Engineer: This site on YqfC from Bacillus subtilis mixes exposed hydrophobic strand residues with charged side chains. How does an antibody Fv cover the greasy surface while satisfying the polar groups around it?

The target: MGQRKNRMKAWLTRALEIPPDVMMDLPRITMVGRLHIYIENHRGLLLFSENEVRLMLKQGQCIISGKNFVIKAILPEEILLEGTIDVVRYVES

The starting Fv: VH: EVQLVQSGAEVKKPGESLKISCKGSGYDFTYSVMGWVRQMPGKGLEWMGIIFPIDSYTRYSPSFQGQVTISADKSISTAYLQWSSLKASDTAMYYCARVAPLGKSKYGRAYWGQGTLVTVSS VL: QSVLTQPPSVSGAPGQRVTISCTGSSSNSGGLLFVHWYQQLPGTAPKLLIYGNNKRPSGVPDRFSGSKSGTSASLAITGLQSEDEADYYCQSNDINIALIVFGGGTKLTVL

Co-folded model of the target and the binder:
Amino acid sequence: MGQRKNRMKAWLTRALEIPPDVMMDLPRITMVGRLHIYIENHRGLLLFSENEVRLMLKQGQCIISGKNFVIKAILPEEILLEGTIDVVRYVES
Amino acid sequence: EVQLVQSGAEVKKPGESLKISCKGSGYDFTYSVMGWVRQMPGKGLEWMGIIFPIDSYTRYSPSFQGQVTISADKSISTAYLQWSSLKASDTAMYYCARVAPLGKSKYGRAYWGQGTLVTVSS
Amino acid sequence: QSVLTQPPSVSGAPGQRVTISCTGSSSNSGGLLFVHWYQQLPGTAPKLLIYGNNKRPSGVPDRFSGSKSGTSASLAITGLQSEDEADYYCQSNDINIALIVFGGGTKLTVL
Repeated sequence: MGQRKNRMKAWLTRALEIPPDVMMDLPRITMVGRLHIYIENHRGLLLFSENEVRLMLKQGQCIISGKNFVIKAILPEEILLEGTIDVVRYVES
Repeated sequence: EVQLVQSGAEVKKPGESLKISCKGSGYDFTYSVMGWVRQMPGKGLEWMGIIFPIDSYTRYSPSFQGQVTISADKSISTAYLQWSSLKASDTAMYYCARVAPLGKSKYGRAYWGQGTLVTVSS
Repeated sequence: QSVLTQPPSVSGAPGQRVTISCTGSSSNSGGLLFVHWYQQLPGTAPKLLIYGNNKRPSGVPDRFSGSKSGTSASLAITGLQSEDEADYYCQSNDINIALIVFGGGTKLTVL
């Protein structure tokens, strides 16, 4: 229980280490267990609520559904969310 | 150049229906979010609801849920606000607004339509 | 009524600095995460002035600035000019009621 802030700090540090899709400017959603969601390379937050997050992408939107969403950190192209993830889907026209 | 062009002013009687429009250009209407805002005479701004044109998902402010219908036709980049039965208390200025995404600034900012004045009187 | 609280009015003399506060309710998760500011001149549509807490769109002078701390946000206007006389609205989100919420507005009078 007392390691929750340490896990979040470690998660942010780990997310700065180097997957190839950061180089390709693709959106990336990283989940640490079912409680922490780290989102990179999105084009903007369109909707935030306790149970749904929508992100603008180059083509379409990424829709994350779940429970108890709280934004824990916001960086220029990165968002750290806490909450339970139920569904992640992409919508294109 | 981003533009939101709304339909013209309306003068109506209580009980009549009305559908007003907002056409967006200069940006990707389908992948963006359109909101509707009411401003009663001499009062502040009240959001009414938003629509995601890509899949027609809508969210309404609790005060407006069931009072209006928000819709969009992405093939013509147009959002709509409609009433089935107007009341005198619906007299107000109505704005559409492109909701700004948060994050990368190059993907847009909030833009507002010029407003549509709706007057409802017996 | 609005869940974002703004003073109903503020005033200042030309050249002075004024601030307009915007305070969220306890229902804002993580405080005011995304605060935007709009200027509404009489008889016109609102115009975006500050977005994302502290960013200025192109064409907005740097004498307008925004800041945020916890559940409170502030718009600062330095070098006050007569054309700054307008209504100013903050906007944020509230996960308990609605995605978008406006403050009640602040009338700025230039003395």

Analyst: Every structure and binding outcome here comes from computation rather than experiment. Binder residues carry HC or LC for heavy or light chain, and unprefixed residues are the target's. Numbering is sequential along each chain.

Engineer: The first step is HC Y107S, replacing a ring that rests against R43. What is the expected effect on binding?

Analyst: It is expected to diminish binding. No reliable pose emerges, but serine is probably too short to cover the arginine.

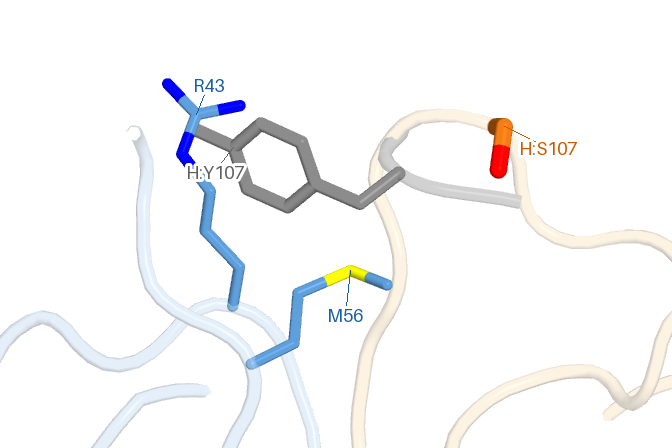
HC Y107S with target R43 and M56, showing the old side chain in gray, the new in orange and target residues in blue. Each close-up shows one of several predicted models, with close polar atoms joined by dashes; only those that persist from model to model count as bonds in the text.

Engineer: HC R59 grazes L47 and S49. With HC R59M, would the complex be more or less stable?

Analyst: About equally stable, as modelled. Methionine settles against L47, but that hydrophobic contact apparently adds little, so arginine stays.

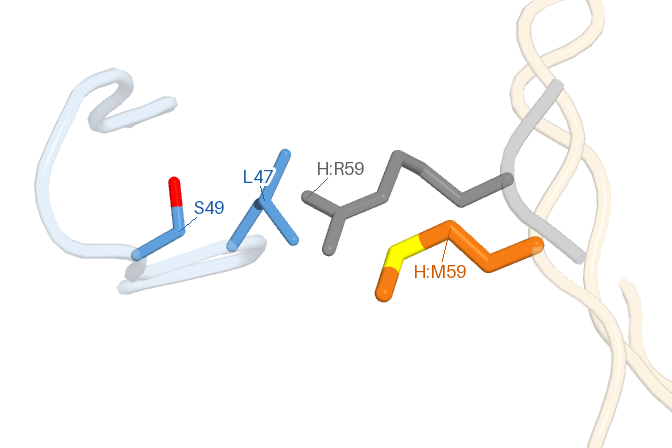
HC R59M with target L47 and S49.

Engineer: HC Y31 contacts Q59, G60, Q61 and S93, HC D55 pairs with R54, and HC G103 skims P76. Is a variant combining HC Y31H, HC D55Y and HC G103Y worse at binding?

Analyst: Yes, it is predicted to be worse, with no dependable pose. Losing the salt bridge or crowding the loop could be responsible, but the substitutions cannot be separated.

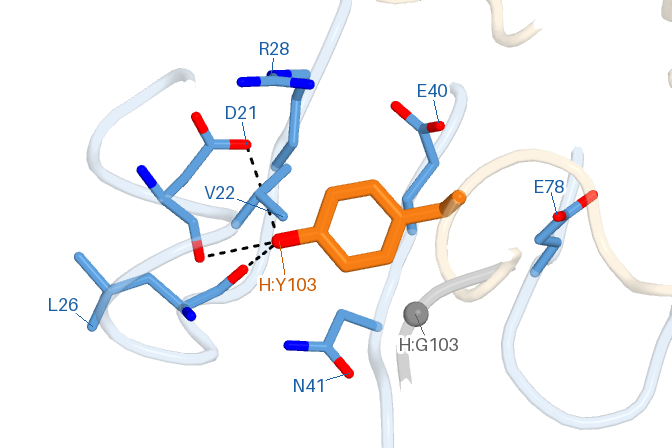
HC G103Y, with the old binder overlaid on the new pose, near target D21, V22 and N41.

Engineer: LC L99 only brushes L47. Does LC L99A outperform the best design so far?

Analyst: No, predicted performance is on par, and leucine stays. Alanine makes no lasting contact, suggesting that this position contributes little.

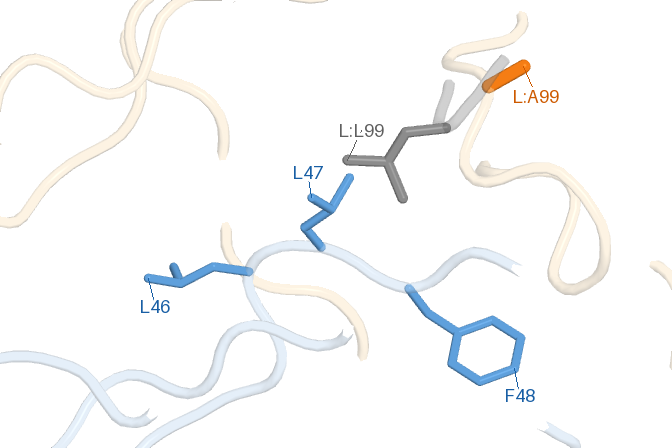
LC L99A with target L46, L47 and F48.

Engineer: HC Y31 lies against Q59, G60 and S93, hydrogen bonding to S93 and, through its backbone, to Q61. Does HC Y31N bring stronger binding?

Analyst: Yes, far stronger predicted binding, and it is carried forward. Asparagine keeps the G60 contact and the backbone bond, while adding hydrogen bonds to Q61 and the backbones of L57 and G60. Its compact amide probably fits polar groups that the bulky ring cannot satisfy.

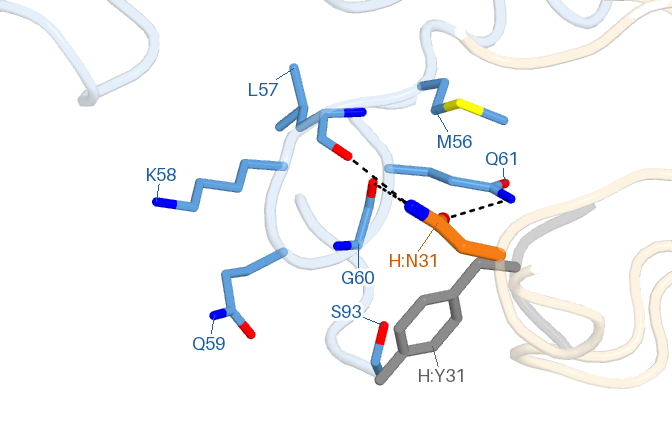
HC Y31N with target L57, G60, Q61 and S93.

Engineer: HC I54 nestles among G60, Q61, V91, E92 and S93. HC L102 touches L45, and their backbones share a hydrogen bond. Does the Fv bind better with HC I54Y plus HC L102Y?

Analyst: No, far worse in the prediction, with no trustworthy pose. Either ring might be too bulky for its place.

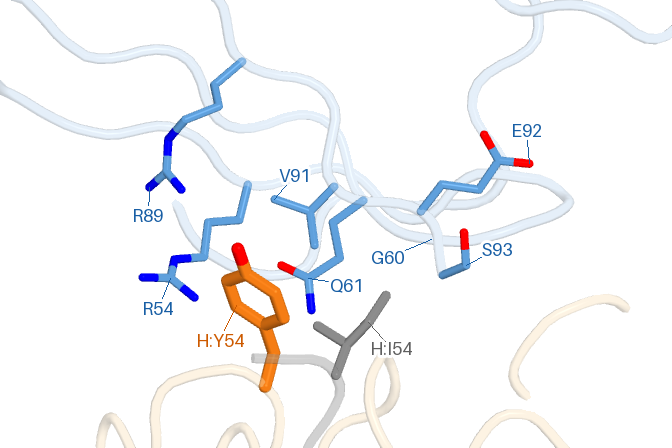
HC I54Y with target Q61, V91 and E92.

Engineer: LC I95 sits against F48. What effect is expected from LC I95L?

Analyst: Essentially none, so isoleucine stays. Leucine touches F48 and S49, and these similar hydrophobic side chains seem interchangeable here.

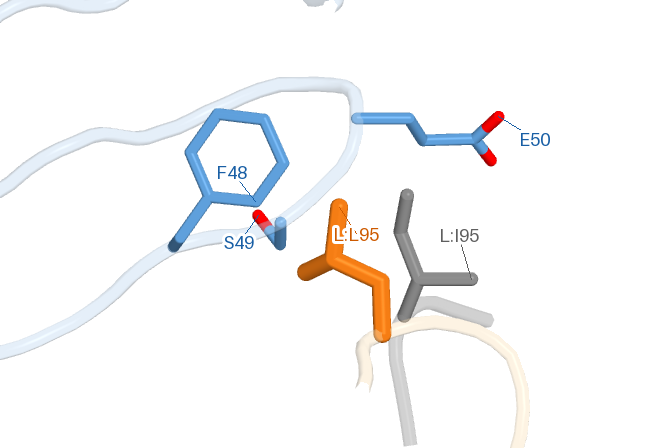
LC I95L with target F48, S49 and E50.

Engineer: HC I54K alone replaces the isoleucine between Q61 and V91. Would the complex be more or less stable?

Analyst: Far less stable, as computed, and its pose is uncertain. This niche likely suits a compact hydrophobe, whereas lysine's charge is costly to shield from water.

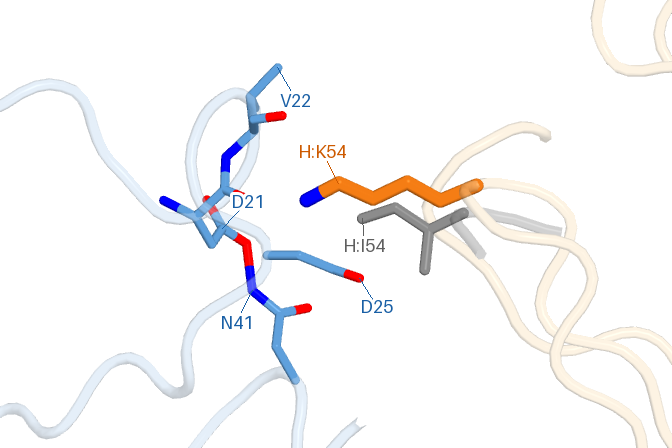
HC I54K, with the old binder overlaid on the new pose, near target D21, V22 and D25.

Engineer: HC A100 has no persistent target contact. Is HC A100N worse than the best design so far?

Analyst: Yes, predicted binding is worse. Asparagine makes no lasting contact either, while HC N31 loses two hydrogen bonds and HC V33 leaves L46. The larger side chain may displace neighboring loops.

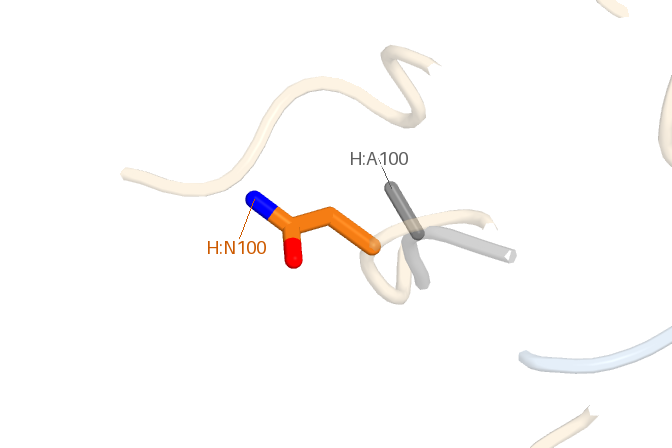
HC A100N, with no target residue near enough to draw.

Engineer: HC K104 lies against R43 and forms a salt bridge with E77, while LC G30 has no regular partner. Is it fair to say that HC K104P with LC G30R outperforms the best design so far?

Analyst: It is, by a large predicted margin, and both are carried forward. Proline meets I74, L75 and P76, while the arginine just grazes F69 and V70. Hydrophobic packing and a stiffer loop may outweigh the lost salt bridge, though neither substitution is isolated.

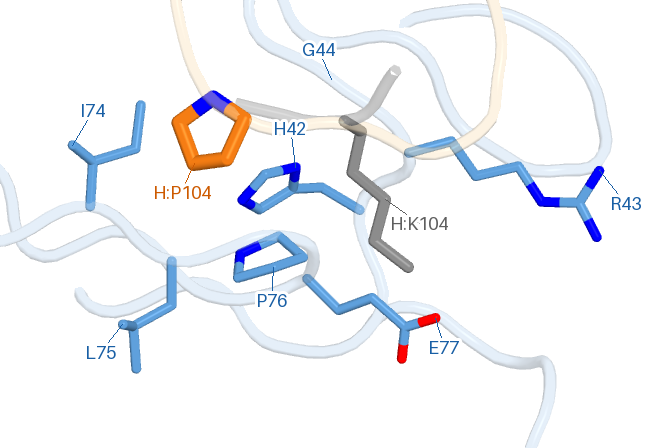
HC K104P with target I74, L75, P76 and E77.

Engineer: HC D55 forms a salt bridge with R54. Does HC D55Y alone bring stronger binding?

Analyst: No, predicted binding weakens sharply, and no convincing pose appears. The charge pair probably matters, although tyrosine's bulk could also hurt.

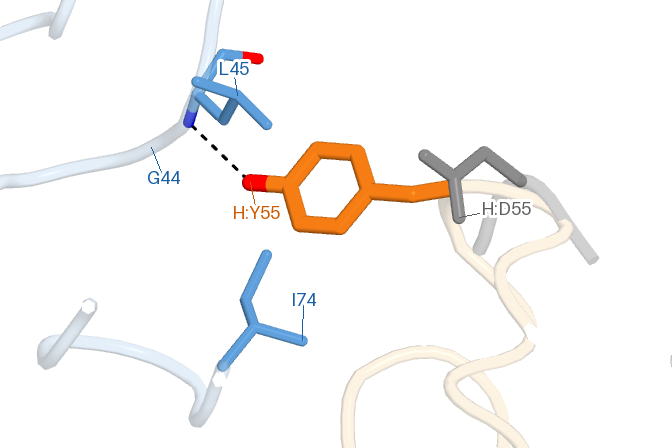
HC D55Y, with the old binder overlaid on the new pose, near target G44, L45 and I74.

Engineer: HC Y57 hydrogen bonds to E52 and leans on R54, while LC K55 and LC N96 lack steady contacts. Is binding better with HC Y57D, LC K55Q and LC N96S?

Analyst: Yes, slightly better as modelled, and all three are kept. Aspartate forms a salt bridge with R54 but sits near the negative E52, which may limit the gain. Neither new LC residue engages the target, yet the credit belongs to the group.

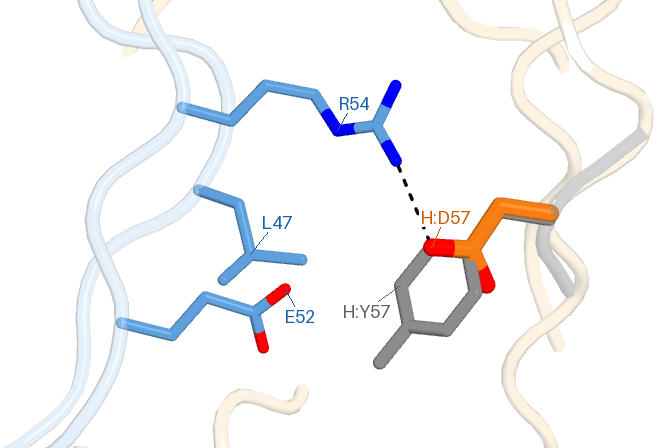
HC Y57D with target L47, E52 and R54.

Engineer: HC L102 now touches L45 and L47, with its backbone bonded to L45. What is expected from HC L102F?

Analyst: No real change in predicted binding, so leucine remains. Phenylalanine loses L47 but keeps both interactions with L45, suggesting that the backbone pairing tolerates different hydrophobes.

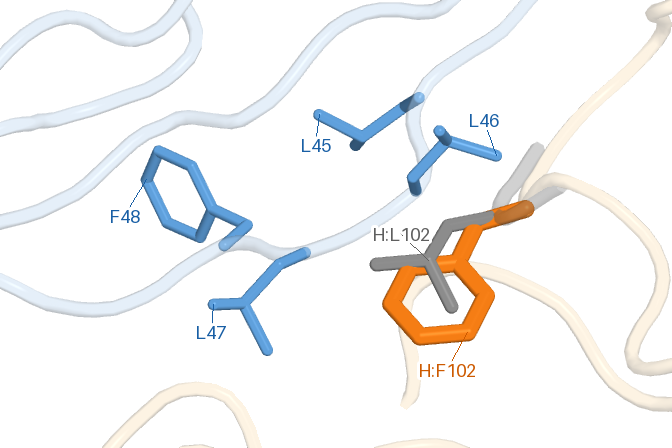
HC L102F with target L45, L46, L47 and F48.

Engineer: HC K106 skims P76 and E77, and LC R30 now has no consistent contact. Would HC K106P with LC R30G make the complex more or less stable?

Analyst: About equally stable by prediction, and neither is kept. Proline brushes P76, and glycine finds no partner. The arginine looks dispensable, which hints that HC K104P drives the earlier gain.

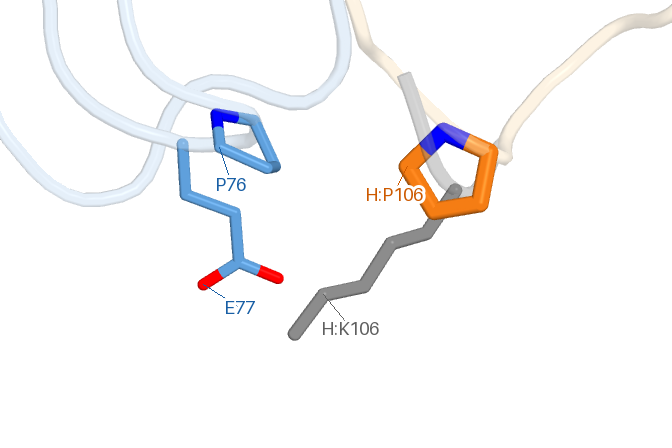
HC K106P with target P76 and E77.

Engineer: HC N31 bonds to L57, G60 and Q61, HC L102 holds L45 and L47, and HC K106 grazes P76 and E77. Is binding worse with HC N31Y, HC L102Y and HC K106G?

Analyst: Yes, far worse as computed. HC Y31 regains S93 but loses the amide's hydrogen bonds, HC Y102 keeps L45 and reaches F48, and HC G106 has no steady contact. The lost amide is a plausible cause, given the result for HC Y31N alone, but the other substitutions may contribute.

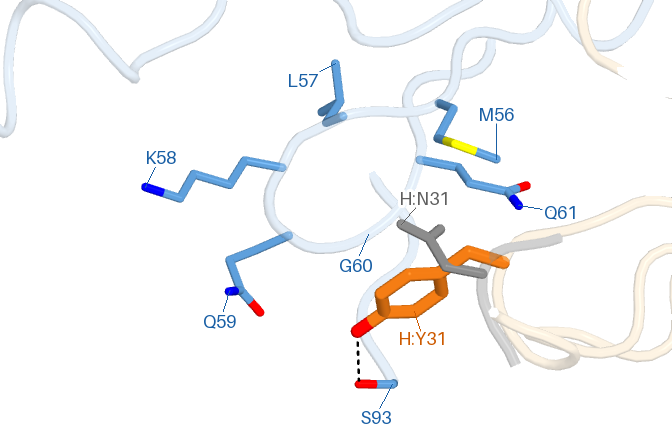
HC N31Y with target L57, G60, Q61 and S93.

Engineer: Which design ranks best overall?

Analyst: The one carrying HC Y31N, HC Y57D, HC K104P, LC G30R, LC K55Q and LC N96S, which is predicted to bind far better than the start.

Its sequence: VH: EVQLVQSGAEVKKPGESLKISCKGSGYDFTNSVMGWVRQMPGKGLEWMGIIFPIDSDTRYSPSFQGQVTISADKSISTAYLQWSSLKASDTAMYYCARVAPLGPSKYGRAYWGQGTLVTVSS VL: QSVLTQPPSVSGAPGQRVTISCTGSSSNSRGLLFVHWYQQLPGTAPKLLIYGNNQRPSGVPDRFSGSKSGTSASLAITGLQSEDEADYYCQSNDISIALIVFGGGTKLTVL

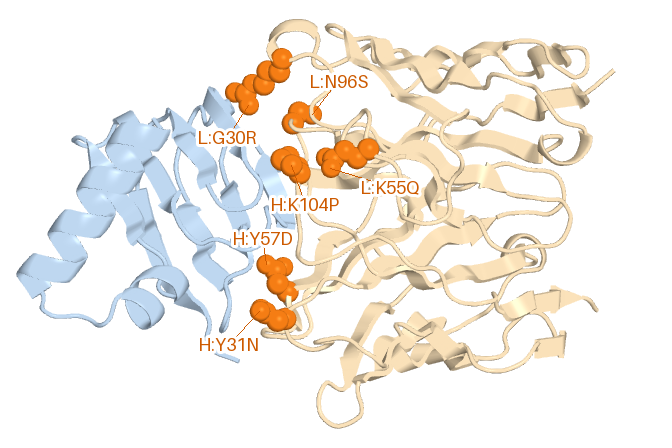
The whole final complex, with the target pale blue, the binder pale orange and side chains that differ from the start as orange spheres.

Engineer: What does this target want from a binder?

Analyst: The predictions favor a small amide at HC 31 for the backbone around G60, a compact hydrophobe at HC 54 beside V91, and an acid at HC 55 facing R54, perhaps with another at HC 57. They also favor a hydrophobe at HC 102 with its backbone paired to L45, probably proline at HC 104 against I74 through P76, and tyrosine at HC 107 over R43. Either isoleucine or leucine at LC 95 covers F48.

They argue against lysine and possibly large rings at HC 54, tyrosine at HC 31 or HC 55, and serine at HC 107. HC 100 seems best kept small, even without a direct target contact.